Nanobody variants against a cytoplasmic protein from Enterobacterales

Target sequence: MLAEIIKRCLNNDAGCKSIYHSEKIDTQAEVSIVVNLWEINGEITLLLTREDDLIPASDSVCPECWIKWEVLNAEDVGITPRYASFTSECQQNYWLKRHLPLS

Starting nanobody, numbered sequentially along the chain: AVQLQASGGGFVQPGGSLRLSCAASGFTFSLYLMGWFRQAPGKEREFVSAIDWDGGGTYYADSVKGRFTISRDNSKNTVYLQMNSLRAEDTATYYCAAWASGGSVREGVSLYWGQGTQVTVSS

Structure prediction before any mutation:
Amino acid sequence: MLAEIIKRCLNNDAGCKSIYHSEKIDTQAEVSIVVNLWEINGEITLLLTREDDLIPASDSVCPECWIKWEVLNAEDVGITPRYASFTSECQQNYWLKRHLPLS
Amino acid sequence: AVQLQASGGGFVQPGGSLRLSCAASGFTFSLYLMGWFRQAPGKEREFVSAIDWDGGGTYYADSVKGRFTISRDNSKNTVYLQMNSLRAEDTATYYCAAWASGGSVREGVSLYWGQGTQVTVSS
Repeated sequence: MLAEIIKRCLNNDAGCKSIYHSEKIDTQAEVSIVVNLWEINGEITLLLTREDDLIPASDSVCPECWIKWEVLNAEDVGITPRYASFTSECQQNYWLKRHLPLS
Repeated sequence: AVQLQASGGGFVQPGGSLRLSCAASGFTFSLYLMGWFRQAPGKEREFVSAIDWDGGGTYYADSVKGRFTISRDNSKNTVYLQMNSLRAEDTATYYCAAWASGGSVREGVSLYWGQGTQVTVSS
């Protein structure tokens, strides 16, 4: 389940390893771009891409950003959904809570 | 339709060199991160190398660092992997991959894989 893997990567849990990290300024689009690849248990490769405005709005609680998680493995790895995207960290946190039910 | 066609694999002795190529079509090549992964028999696919949109940033797995060099030619829509000082543990099927960065809601698949090319390092 994608949400479980995302949560483990955000918590930097055992078995989650950042194997690629890139930060770049796109001056034409006026954004900063962060790219991370995560490897989970040596089996799953997960791409994180995040864009932030270079001049962010001065919201105090949850500024807008563009977050995308995507499974890079072939479909036979059995992870669903294969991507998730968010327009803020608050949206991401809400989605994770909805998709990580406790028993 | 997106196509990634990897080539340049073969049989080589330890210490030898090979150059892999991956020709891309069906998308705006200069907007994509490009990379190489490999899979040996009985093992999971593992990251080898990646290169940023303009070639300014390159990244390597620890196991290949100093021996492999990734490059791209955006005028030819092609990414390359120069593999030097090859070892038996480099034996695998090598896959090129392309992925876009940036986000908007309701995005479809933004990852593409090529067909693999076999590299066999054996005395």

All structures and binding outcomes described here were predicted by computation rather than measured.

1. The p.Tyr59Ser mutation replaced a CDR2 tyrosine that lay against target Tyr20. Predicted binding strength seemed level with that of the starting design, which remained the running best. Ser59 still touched target Tyr20 and hydrogen-bonded to the backbone of target Ile19, perhaps compensating for the missing ring.

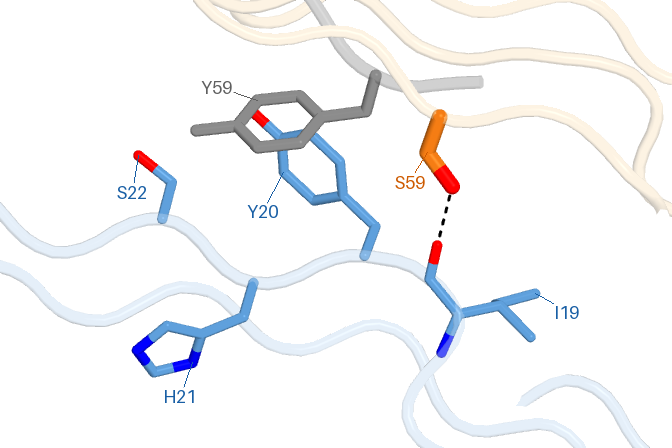
The p.Tyr59Ser site, with the old side chain in gray, the new one in orange, and target Ile19, Tyr20, His21 and Ser22 in blue. Here and below, any dashes link polar atoms that lie close in one sampled model; the description keeps to bonds found in a majority of the models.

2. The p.Asp52Phe/p.Leu111Val variant altered a CDR2 aspartate that hydrogen-bonded to target Tyr20 and Ser22, and a CDR3 leucine that contacted target Leu72. It was predicted to bind less readily than the running best. No reliable complex was obtained. Phenylalanine cannot reproduce the aspartate's hydrogen bonds, but either mutation could have been responsible.

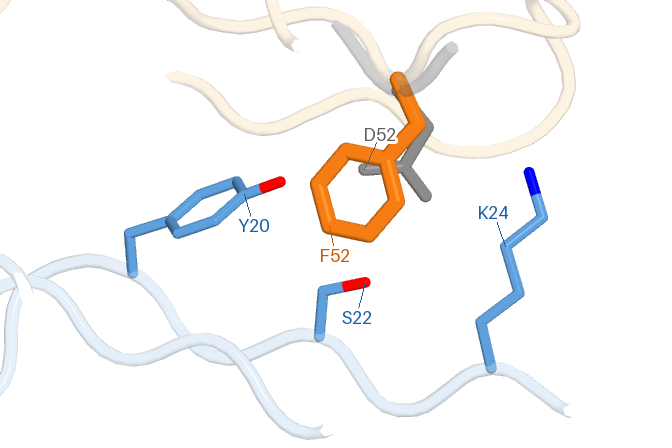
The p.Asp52Phe site, overlaid on the earlier design's pose, with target Tyr20, Ser22 and Lys24.

3. In p.Val109Asn, the original CDR3 valine only grazed target Glu70. After the mutation, computed affinity was about the same, and the running best was retained. Asn109 found no consistent partner, suggesting a peripheral position, although binder Trp99 lost contact with target Leu37.

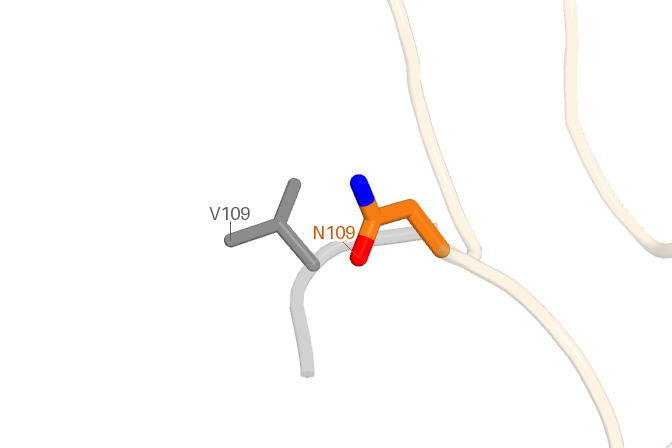
The p.Val109Asn site, with the old binder overlaid on the new pose and no target residue near enough to draw.

4. The p.Tyr59Ser/p.Leu111Thr variant changed residues that rested on target Tyr20 and Leu72, respectively. According to the model, the pair likely enhanced binding, and it became the running best. Ser59 behaved as in variant 1, while Thr111 kept the contact with target Leu72 and added hydrogen bonding to target Glu70. Binder Trp99 lost target Leu37, and binder Glu44 approached the like-charged target Glu75. Because p.Tyr59Ser alone was neutral, the gain probably came from threonine, which offers both a methyl group and a hydroxyl to this mixed surface.

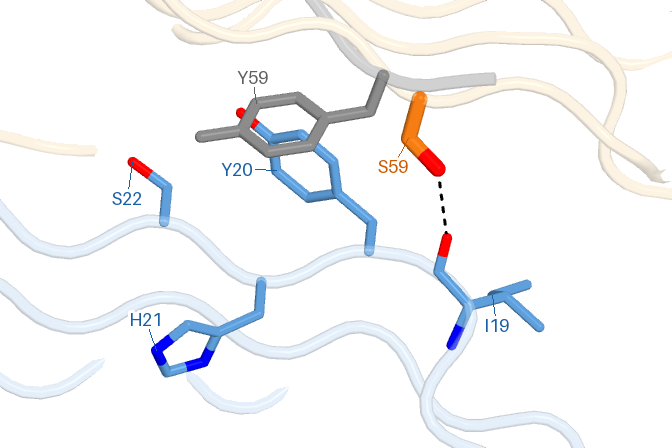
The p.Tyr59Ser site with target Ile19, Tyr20, His21 and Ser22.

5. In CDR1, p.Leu31Arg/p.Leu33Gly replaced Leu31, which had no stable target contact, and Leu33, which touched target Val35. With these mutations, the modelled binder appeared to bind far more tightly and became the running best. Neither new residue engaged the target steadily, but binder Asp52 and Asp54 formed salt bridges with target Lys24, and binder Trp99 reached target Tyr20. Removing bulk at position 33 may have let neighbouring residues settle closer, although the two mutations were not separated.

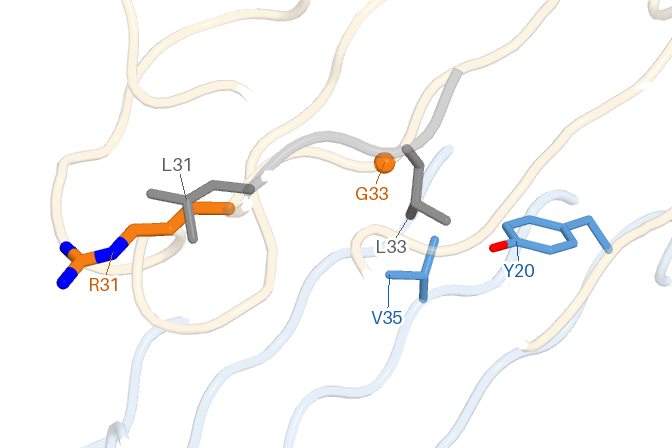
The p.Leu31Arg/p.Leu33Gly sites with target Tyr20 and Val35.

6. In p.Val105Thr/p.Thr111Val, both sites lay in CDR3. Val105 had nestled against target Thr49, Arg50, Glu51 and Trp66, with a backbone hydrogen bond to Glu51, while Thr111 had engaged target Glu70 and Leu72. Predicted binding strength seemed lower than for the running best. Thr105 hydrogen-bonded to target Glu51 and Lys68 but lost the packing, and Val111 made only glancing contacts. Although binder Ser110 gained a bond to target Glu70, the near-identical shapes exchanged suggested that polarity was misplaced at one or both sites.

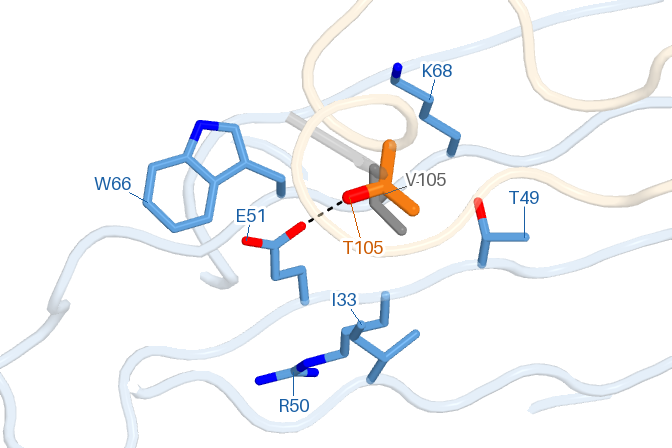
The p.Val105Thr site with target Thr49, Arg50, Glu51, Trp66 and Lys68.

7. The p.Trp99Ser/p.Ala100Thr variant replaced a CDR3 tryptophan spanning target Tyr20, Val35 and Leu47, and an alanine that brushed target Thr49. The binder was now expected to bind far less readily than the running best. It could not be placed with confidence. Loss of the broad indole surface was a plausible cause, though Thr100 may have contributed.

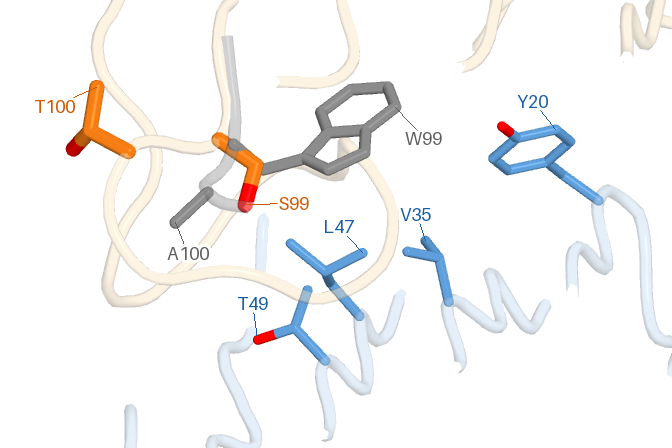
The p.Trp99Ser/p.Ala100Thr sites, overlaid on the earlier design's pose, with target Tyr20, Val35, Leu47 and Thr49.

8. The p.Gly102Trp/p.Ser110Trp variant enlarged two lightly engaged CDR3 residues, Gly102 near target Asp26, Ala29 and Ile33, and Ser110 near target Lys68 and Glu70. Afterwards, computed affinity was below that of the running best. Trp102 met target Ile33, and Trp110 covered target Lys68, Glu70 and Tyr83. However, binder Ser104 and Val105 lost their backbone hydrogen bonds to target Glu51, suggesting that the added bulk displaced the loop.

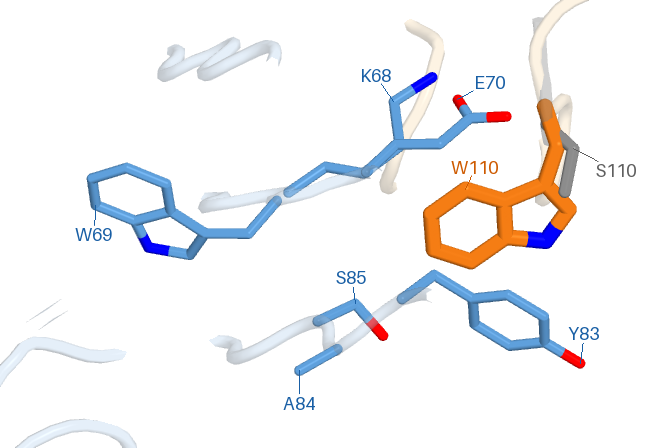
The p.Ser110Trp site with target residues including Lys68, Glu70 and Tyr83.

9. In p.Ser101Tyr, the original CDR3 serine lay at the edge of contact with target Ile33 and Val35. The model indicated that the mutation likely diminished binding relative to the running best. Tyr101 pressed against both residues and target Lys24, and hydrogen-bonded to target Tyr20 and Ser22. Binder Ser104 and Val105 again lost their backbone bonds to target Glu51, which apparently outweighed these additions.

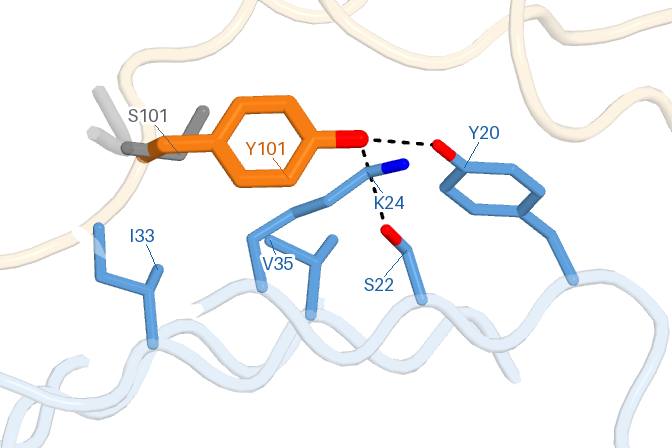
The p.Ser101Tyr site with target Tyr20, Ser22, Lys24, Ile33 and Val35.

10. The p.Gly102Gln/p.Gly103Leu variant removed adjacent glycines that together skimmed target Asp26, Ala29, Val31, Ile33 and Glu51. With this pair, the modelled binder appeared to bind far less tightly than the running best. Gln102 made little contact. Leu103 lay against target Thr49, Glu51, Trp66 and Ile67 and formed a backbone bond to Glu51, while binder Val105 lost target Arg50 and Glu51. The leucine may have competed for the valine's site, or the loop may have needed glycine's flexibility.

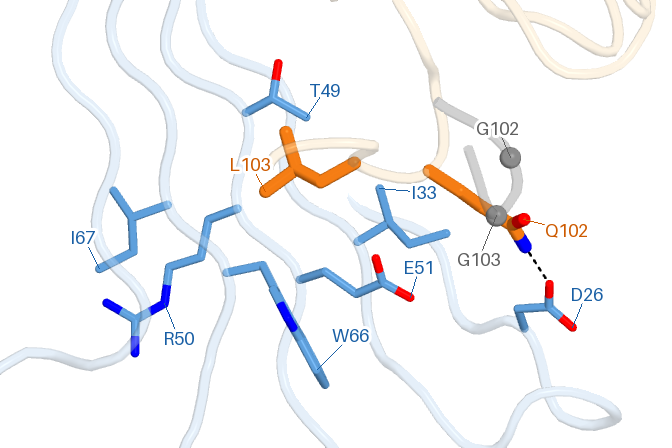
The p.Gly102Gln/p.Gly103Leu sites, with the old binder overlaid on the new pose, near target Ile33, Thr49, Glu51, Trp66 and Ile67.

11. In p.Asp52Phe/p.Val105Thr, the aspartate had bonded to target Tyr20, Ser22 and Lys24, and the valine had occupied the patch around target Trp66. Predicted binding strength seemed far lower than for the running best. No dependable binding geometry emerged, so contacts could not explain the result. Each mutation had already appeared in a lower-ranked pair, but neither was tested alone.

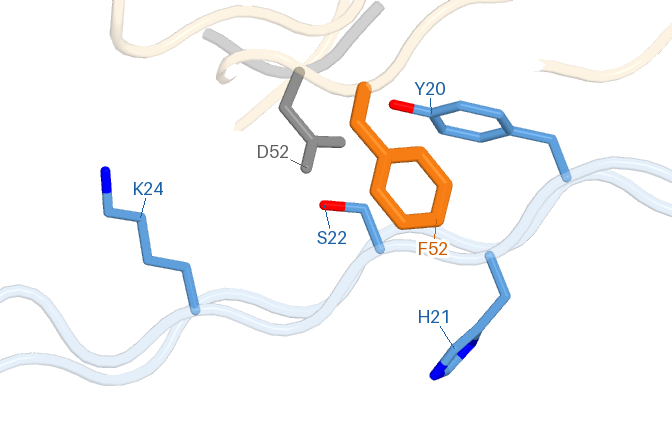
The p.Asp52Phe site with target Tyr20, His21, Ser22 and Lys24.

12. The p.Val105Leu mutation lengthened the side chain seated against target Thr49, Arg50, Glu51 and Trp66. The binder was now predicted to bind far less readily than the running best. Leu105 kept these neighbours and reached target Lys68, but backbone hydrogen bonds were lost from binder residues 104 and 105 to target Glu51, and from binder Thr111 to target Glu70. The longer side chain probably held CDR3 away from the target strands, so hydrophobicity alone seemed insufficient.

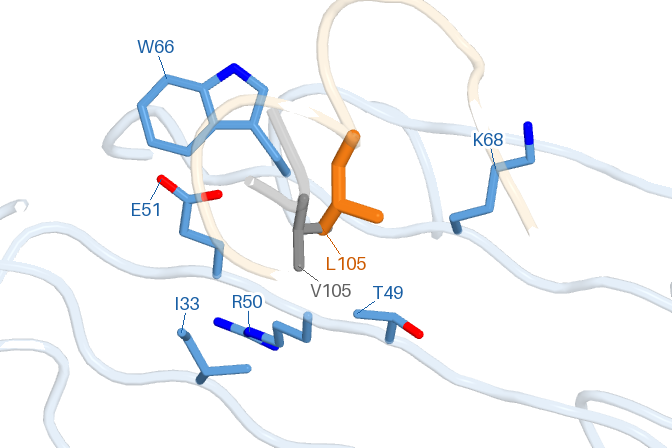
The p.Val105Leu site with target Thr49, Arg50, Glu51, Trp66 and Lys68.

13. The p.Gly102Ile mutation replaced only the glycine that grazed target Asp26, Ala29 and Ile33. After this change, computed affinity was lower than for the running best. Ile102 leaned on target Ile33, but binder Ser104 lost its backbone bond to target Glu51. Glycine's small size or backbone freedom likely mattered more than the extra packing.

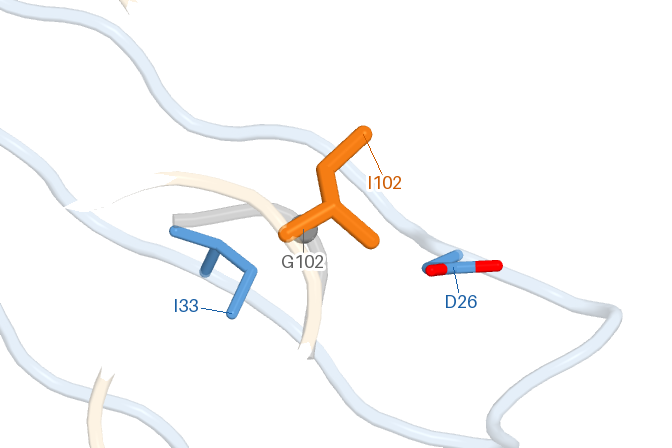
The p.Gly102Ile site with target Asp26 and Ile33.

14. The p.Asp52Gln/p.Gly102Val variant changed the same glycine and the aspartate bonded to target Tyr20, Ser22 and Lys24. By the model's account, it likely weakened binding greatly relative to the running best. Val102 scarcely met the target. Gln52 touched target Tyr20 and Ser22 but hydrogen-bonded instead to the backbone of target His21, and both salt bridges to target Lys24 disappeared. Loss of the negative charge may have compounded the cost of replacing glycine.

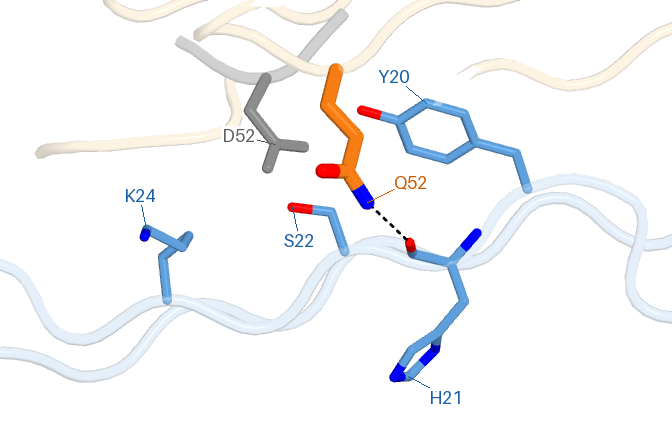
The p.Asp52Gln site with target Tyr20, His21, Ser22 and Lys24.

15. In p.Ser59Val/p.Gly103Lys, the serine had contacted target Tyr20 and the Ile19 backbone, and the glycine had skimmed target Ala29, Val31, Ile33 and Glu51. With both mutations, the modelled binder appeared to bind far less tightly than the running best. Val59 kept the packing without the hydrogen bond, and Lys103 formed no salt bridge with nearby target Glu51. Binder Ser104 and Val105 lost their backbone bonds to that glutamate, so disruption in either loop could have contributed.

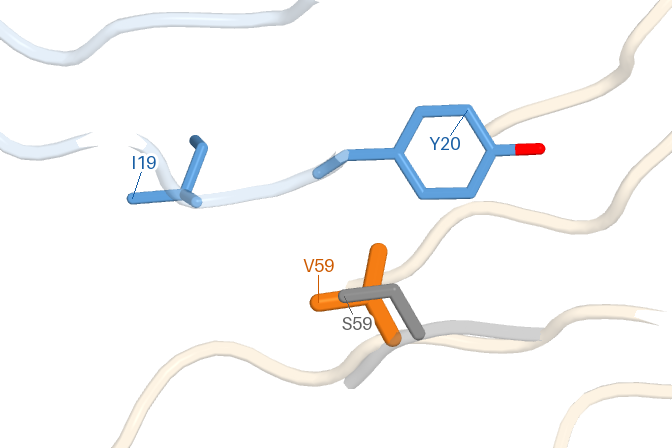
The p.Ser59Val site with target Ile19 and Tyr20.

16. The p.Asp52Val/p.Thr111Arg variant replaced the aspartate engaging target Tyr20, Ser22 and Lys24, and the threonine engaging target Glu70 and Leu72. Predicted binding strength seemed far below that of the running best. The complex was too uncertain to assign contacts. Valine lacks the aspartate's carboxylate, and arginine may have been too long for the threonine's site despite its complementary charge.

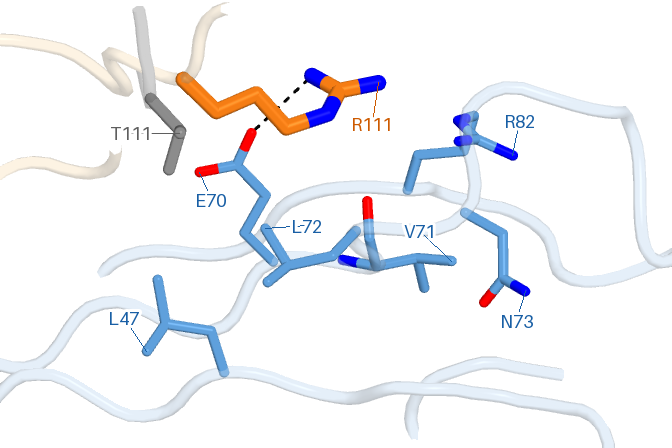
The p.Thr111Arg site with target residues including Glu70, Leu72 and Arg82.

17. In p.Ser110Asn, the original serine made only marginal contact with target Lys68 and Glu70. The binder was now predicted to bind more readily and became the running best. Asn110 hydrogen-bonded to target Lys68 and rested against target Glu70 and Tyr83. Hydrogen bonds also appeared from binder Arg45 to the backbone of target Leu72, and from binder Trp53 to target Asp26. The modestly larger amide probably added reach without displacing CDR3.

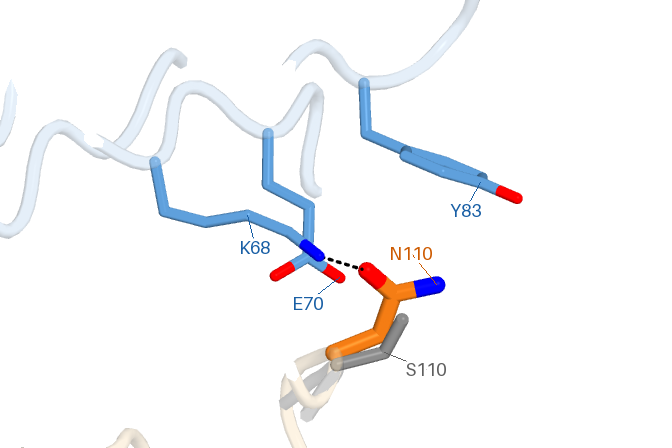
The p.Ser110Asn site with target Lys68, Glu70 and Tyr83.

The best design overall was variant 17, which carried p.Leu31Arg/p.Leu33Gly/p.Tyr59Ser/p.Ser110Asn/p.Leu111Thr. Its predicted binding ranked far above that of the starting design, and its interface was modelled with confidence.

Final sequence: AVQLQASGGGFVQPGGSLRLSCAASGFTFSRYGMGWFRQAPGKEREFVSAIDWDGGGTSYADSVKGRFTISRDNSKNTVYLQMNSLRAEDTATYYCAAWASGGSVREGVNTYWGQGTQVTVSS

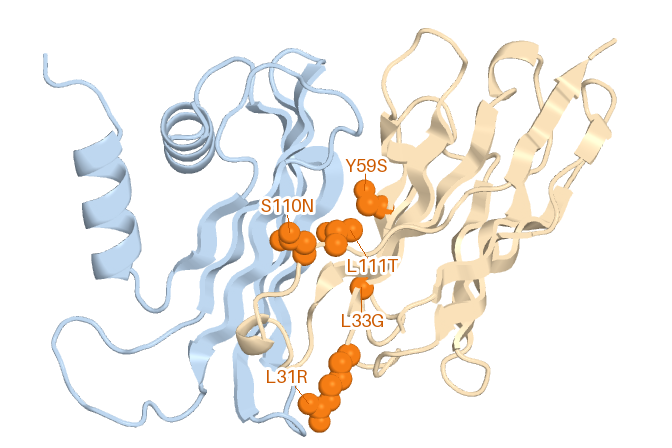
The final complex, with the target in pale blue, the binder in pale orange and side chains differing from the start as orange spheres.

Against this target, the predictions favored a negatively charged CDR2, with binder Asp52 hydrogen-bonding to target Tyr20 and Ser22 and joining binder Asp54 at target Lys24. Those salt bridges appeared with the favored CDR1 pair, Arg31 and Gly33. Binder position 59 accepted serine or tyrosine. Aromatic binder residues covered the nonpolar surface: Trp99 on target Tyr20, Val35 and Leu47, and, in the unvaried framework, Phe47 on target Ile19 and Leu37, with Phe37 and Trp113 on target Leu72.

In CDR3, the predictions favored small residues at 101 to 103, a compact nonpolar valine at 105, asparagine at 110 for target Lys68, and threonine at 111 for target Glu70 and Leu72. They disfavored every variant lacking binder Asp52 or Trp99, although these were changed only in pairs. They also disfavored added bulk at binder positions 101 to 103 and 105, where new side-chain contacts repeatedly came at the expense of backbone hydrogen bonds to target Glu51.